# Fitting a minibinder to the helices of a PIN domain

The surface this binder covers is a stretch of helices and neighboring loops, with leucines, isoleucines and an alanine at its center and polar side chains around the edge. It belongs to a PIN domain-containing protein from Chloroflexota.

Target sequence: MAQRSLRIFVDTSVIIAAVLSPSGGARQVFLLGEAGILHLIVGSNVLREADEVVRRKIPESLPLLAQLLTASHIETSRKPTEKESKTAQTHVLYLPDALVLAEAIATQPDWFITHDKEHFLNQRSNMQLSFAIGTPGDLILAIKANYRDS

Starting minibinder, 67 residues: EEFFSSSSSDKYTLIAKFKEYFASSGYDPYIARKLFEAFEAQIKKANPDDIPKIYKKFKYLIKILFN

Predicted starting complex, target first:
């Protein structure tokens, strides 16, 4: 029976980091998606935010953004239900981040990766969600521990 | 040491070397197969000038995952 790829929900901060840093953990995650090792997922709100940030702050990187999204085979999540949105809001008060979390909940991922310390990383022990929350680096370390044959 | 040159015959050589590397590696068989399949697909459709970039990318992915 074939083992499936881990499902990784990616937030805006990780997409932007991947655009900005060719050797960072975020870019490594996108390359692992390109190789089929990871199954990357993003929501419509994440895509809109990433496009807006790149257009406003680093428009010369719009081709790279498009290339990363296309080459990684990133999947767009379905729209969250009202229940999923309410669940997200119990964990995150800042509405833009709550919408992103709702999209993550809708996808039932194995991991939600982010660089947002205030709303996600520092609060993750209190969230009691069915998936891990971490940085791209946390994910890569976990992959190495799970897939390395010693 | 260099696994490549710019000719199309080097595609088959690189693919064969990567396949042998993974077969002898002891890496997780599922991950090794996924990496090889992705590598083979990208090498087969690549322009010769892009082959070194693809090779470097997959060496980097191996280091990320297994080193």

Every structure and outcome here is computed by a prediction model, and none is measured. Each mutant is built on the best design so far and compared with it.

## Helix 3 and the patch around target Ala35

Which is predicted to bind more tightly, the starting design or a mutant with Lys57 to Leu? The mutant, which becomes the best design so far. On binder helix 3, Lys57 forms a salt bridge with target Glu34. Leucine gives that up to pack against target Leu31, Glu34 and Ala35, and binder Phe58 also settles onto Ala35, though helix 2 loses some packing. Covering this largely nonpolar patch seems worth more than the charge pair.

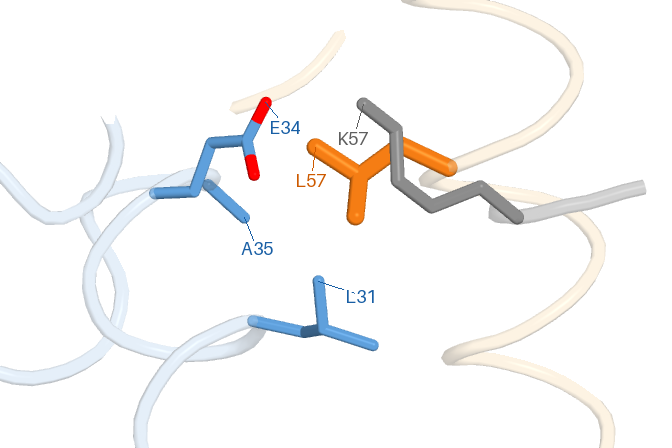
Lys57 to Leu beside target Leu31, Glu34 and Ala35, with the old side chain gray, the new one orange and target residues blue. Only one of the repeated predictions is pictured each time, with dashes for its possible hydrogen bonds; the discussion ignores those that don't recur across predictions.

Do Asp28 to Leu and Phe58 to Lys tighten predicted binding? No, they weaken it greatly. Asp28, in a binder loop, has no steady target contact, while Phe58 rests on target Ala35. A charge may suit that spot poorly, but the mutant has no reliable pose, and either substitution could be responsible.

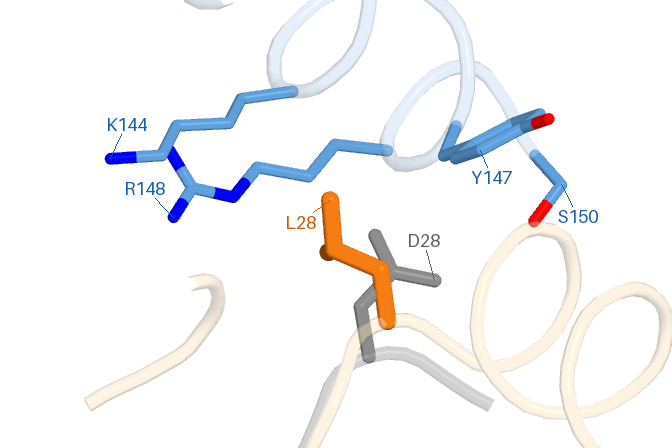
Asp28 to Leu near target Lys144, Tyr147, Arg148 and Ser150, with the mutant laid onto the earlier design's pose.

What is the predicted effect of Phe58 to Tyr? Negative. Tyrosine adds only a hydroxyl to the ring that touches target Ala35, yet the binder can no longer be placed with confidence. Perhaps there is no room for the extra length.

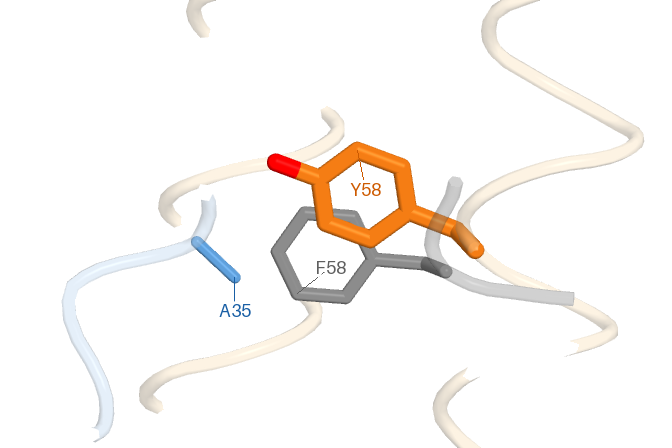
Phe58 to Tyr beside target Ala35.

Are Tyr30 to Asp and Leu57 to Phe bad news for modelled binding? Yes, it suffers badly, and no dependable pose emerges. Tyr30, on helix 2, only grazes target Gln3 and Ser150, whereas Leu57 sits against target Leu31, Glu34 and Ala35. A rigid ring might crowd that site, although the aspartate may share the blame.

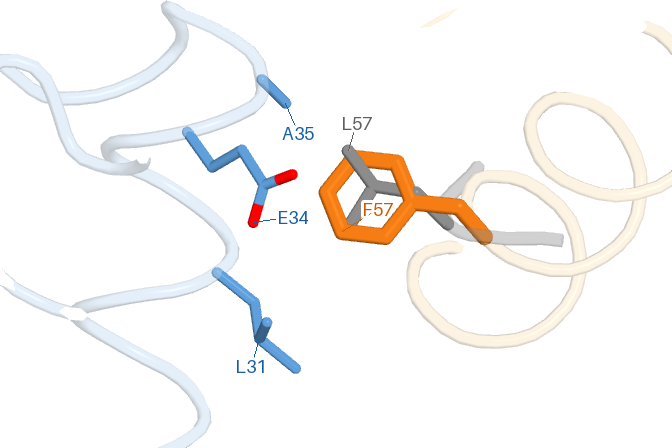
Leu57 to Phe beside target Leu31, Glu34 and Ala35.

## Where helices 2 and 3 meet the target

With Ala38 to Met, Gln42 to Arg and Ile64 to Val, is the binder predicted to be less sticky? No, about equally sticky, so these are not kept. On helix 2, Met38 reaches target Leu31, Glu34 and Ala35, and Arg42 trades backbone hydrogen bonds for a salt bridge with target Glu34. On helix 3, Val64 still touches target Gln28. But the pose shifts and binder Leu57 and Phe58 leave Ala35, so gains and losses may cancel.

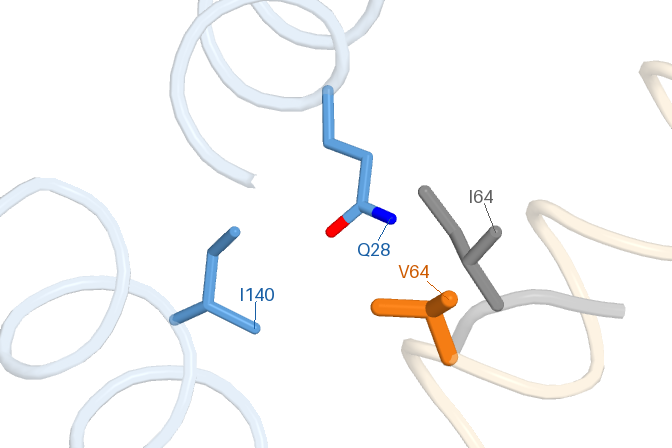
Ile64 to Val beside target Gln28 and Ile140.

Which should bind more tightly, the best design so far or a mutant with Tyr30 to Ser, Leu35 to Gln and Leu61 to Ile? The best design so far. Ser30 loses tyrosine's light touch on the target. Binder Gln35 stays on target Ile37 and adds a hydrogen bond to Tyr147, while Ile61 keeps target Leu31 and Leu32 and adds Ala35. These contacts don't explain the decline.

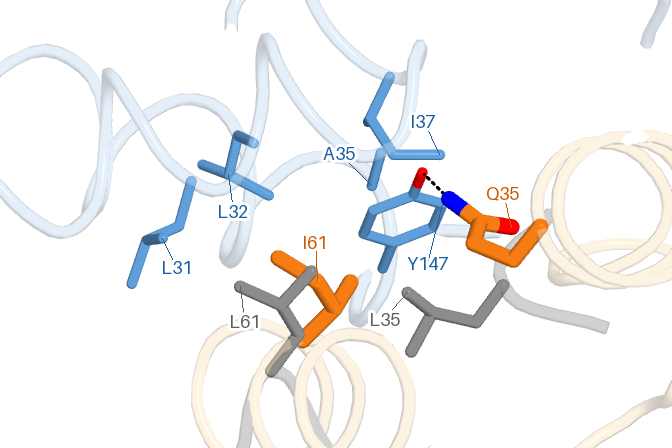
Leu61 to Ile and Leu35 to Gln among target Leu31, Leu32, Ala35, Ile37 and Tyr147.

Is Leu57 to Met expected to tighten binding? No, it loosens it. Methionine still meets target Glu34 and Ala35 but loses Leu31, which the starting lysine also missed. Being nonpolar is apparently not enough here, and leucine's branched tip may be what reaches that neighbor.

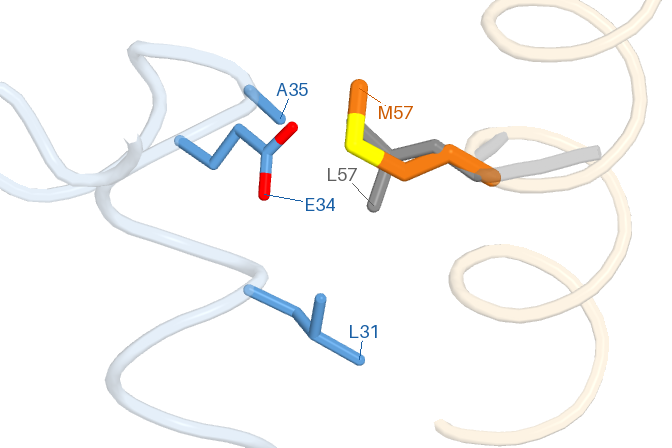
Leu57 to Met beside target Leu31, Glu34 and Ala35.

What do Ile31 to Leu and Leu61 to Ala do to predicted binding? Improve it, and both carry forward. Binder residue 31, on helix 2, stays against target Tyr147. Leu61 packs on target Leu31 and Leu32, while alanine merely brushes Leu32 and Ala35. However, binder Ile64 now reaches both target leucines, and Asp28 meets Tyr147. The smaller side chain may let the helix seat better, though neither substitution is tested alone.

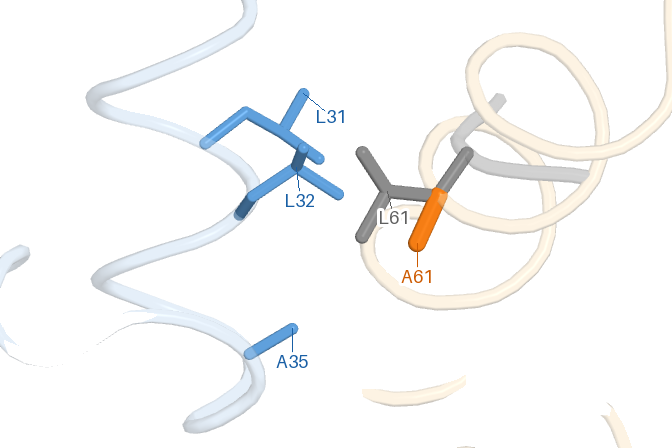
Leu61 to Ala beside target Leu31, Leu32 and Ala35.

## The binder's outer positions and contact face

Is Ala16 to Lys bad news for predicted binding? No, it is neutral news, and the alanine stays. Neither side chain makes steady contact with the target from this position on helix 1, which probably explains the indifference.

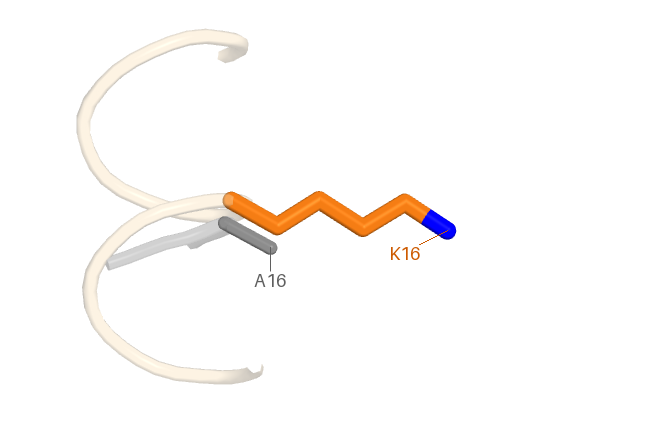
Ala16 to Lys, with no target residue close enough to be drawn.

Do Phe4 to Ser and Phe58 to His make the modelled binder less sticky? No, stickier, and this is the new best design so far. Position 4, in a loop, has no steady target contact before or after. His58 keeps the packing on target Ala35, and binder Gln42 joins it there, while Ile64 slips off target Leu31. A compact ring may fit where the longer tyrosine does not, but Ser4 could also contribute.

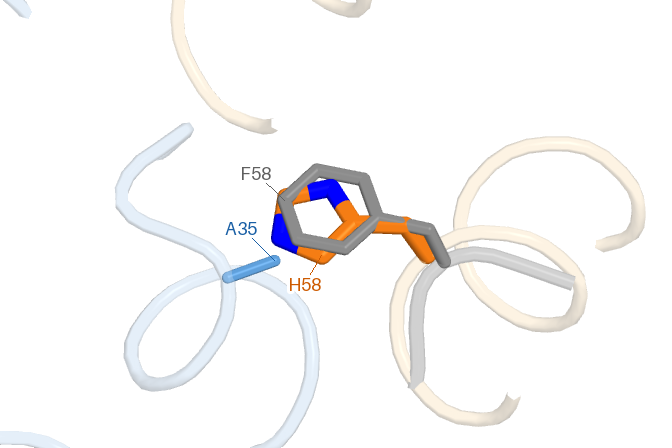
Phe58 to His beside target Ala35.

Which has the tighter predicted binding, the best design so far or a mutant with binder Leu31 to Trp, Arg33 to Met and Ala38 to Trp? The best design so far, by a wide margin. In it, these helix 2 residues respectively touch target Tyr147, touch Met1, and skim Ala35 through Ile37. The mutant has no trustworthy pose. The bulky tryptophans may prop the surfaces apart, though no single cause is isolated.

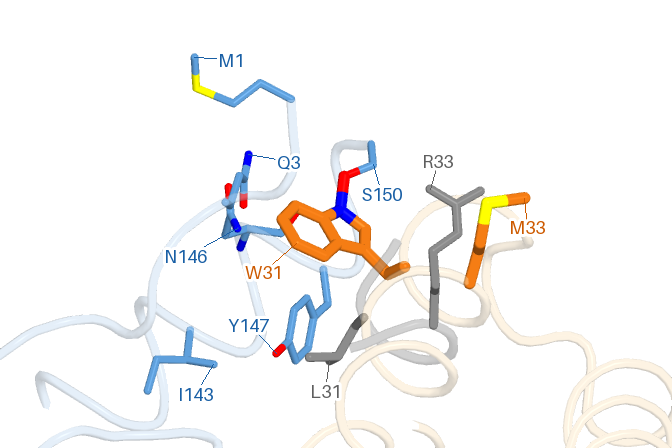
Leu31 to Trp and Arg33 to Met near target Met1, Gln3, Ile143, Asn146, Tyr147 and Ser150.

## From target Leu32 to Tyr147

Does Ile64 to Thr strengthen computed binding? No, it weakens it. Isoleucine packs against target Gln28, Leu32 and Ile140, and threonine loses Leu32. It is branched like isoleucine but shorter and polar, so it probably covers this greasy spot less well.

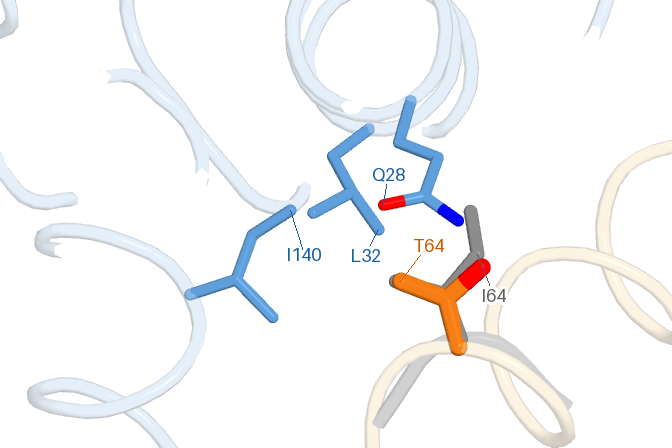
Ile64 to Thr beside target Gln28, Leu32 and Ile140.

What is the predicted effect of Asp28 to Leu, Arg33 to Lys and Ile64 to Tyr? Strongly negative, with no credible pose. The original residues touch target Tyr147, Met1 and the site around Leu32, respectively. Tyrosine may be too large for that site, but Asp28 to Leu also appears in an earlier mutant that fares as badly.

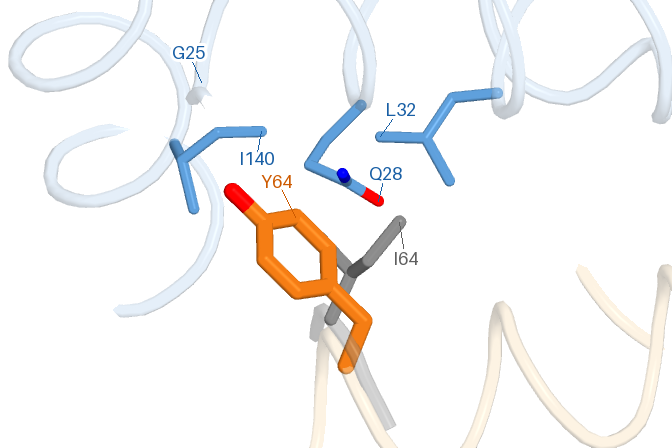
Ile64 to Tyr beside target Gly25, Gln28, Leu32 and Ile140.

Are Ala38 to Phe, Ala61 to Gln and Ile64 to Leu bad news in the model? Yes, binding drops sharply and the placement becomes uncertain. Both alanines lie just off target Ala35 and Ile37, so larger residues may collide with them. Leucine also reshapes the side chain facing target Gln28, Leu32 and Ile140. These effects cannot be separated.

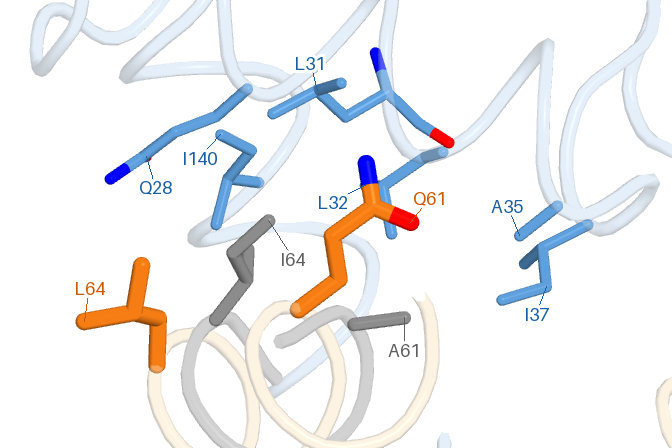
Ile64 to Leu and Ala61 to Gln near target Gln28, Leu31, Leu32, Ala35, Ile37 and Ile140, with the mutant laid onto the earlier design's pose.

With Asp28 to His, Gln42 to Ala and Ile51 to Phe, is the binder expected to be less sticky? Yes, much less. His28 keeps target Tyr147, adds Arg148 and hydrogen-bonds to Ser150. Position 51, on helix 3, has no steady target contact either way. Ala42 loses glutamine's hydrogen bonds to the backbone of target Glu34 and Ala35, a plausible cause, though not an isolated one.

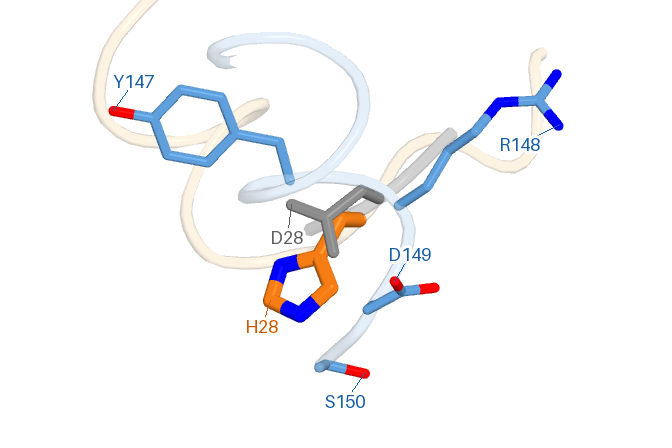
Asp28 to His beside target Tyr147, Arg148, Asp149 and Ser150.

Which is predicted to hold on more tightly, the best design so far or a mutant with Tyr30 to Lys, Asp50 to Glu and Tyr60 to Lys? The mutant, so all three are kept. Lys30 and Lys60 take over the tyrosines' packing on target Tyr147 and Leu31, respectively, presumably using their hydrocarbon stems. Position 50 stays clear of the target. Binder Ile64 regains target Leu31, but the contacts don't show which substitution helps.

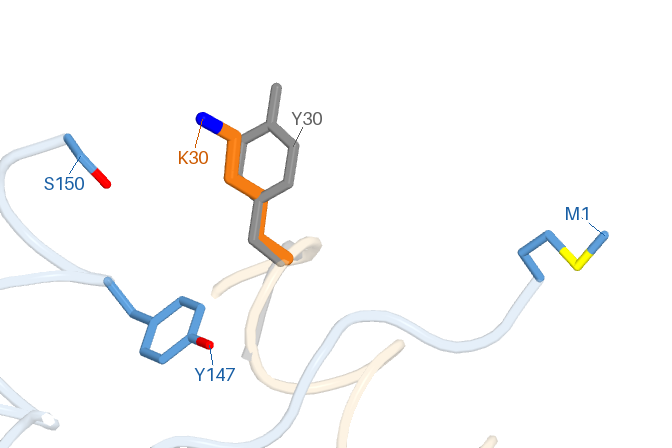
Tyr30 to Lys near target Met1, Tyr147 and Ser150.

## What this surface wants

That last mutant is the best design overall, with a confidently modelled interface and far better predicted binding than the start. It carries Ser4, Lys30, Leu31, Glu50, Leu57, His58, Lys60 and Ala61.

Final sequence: EEFSSSSSSDKYTLIAKFKEYFASSGYDPKLARKLFEAFEAQIKKANPDEIPKIYKLHKKAIKILFN

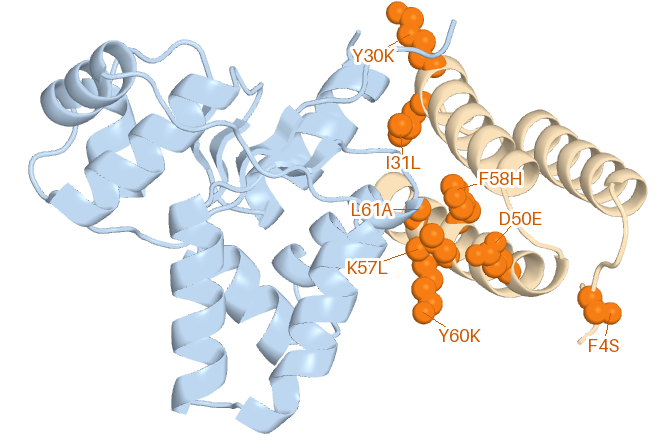
The final complex, with the target pale blue, the binder pale orange and side chains that differ from the start as orange spheres.

The predictions favor well-fitted nonpolar side chains on helix 3. The clearest cases are binder Leu57 against target Leu31, Glu34 and Ala35, and binder Ile64 against target Gln28, Leu31, Leu32 and Ile140.

Less certainly, since the evidence comes from combined substitutions, they favor a compact ring at binder position 58, a small residue at 61, and a glutamine at 42 that hydrogen-bonds to the target backbone. Binder Asp28, Lys30 and Leu31 cover target Tyr147, while binder Leu35, Lys60 and Leu65 rest on target Ile37, Leu31 and Leu32, respectively.

The predictions argue against lysine or methionine at binder position 57, tyrosine at 58 and threonine at 64. Large aromatics at 31, 38, 57 or 64 also deserve caution, as every mutant carrying one loses its reliable pose.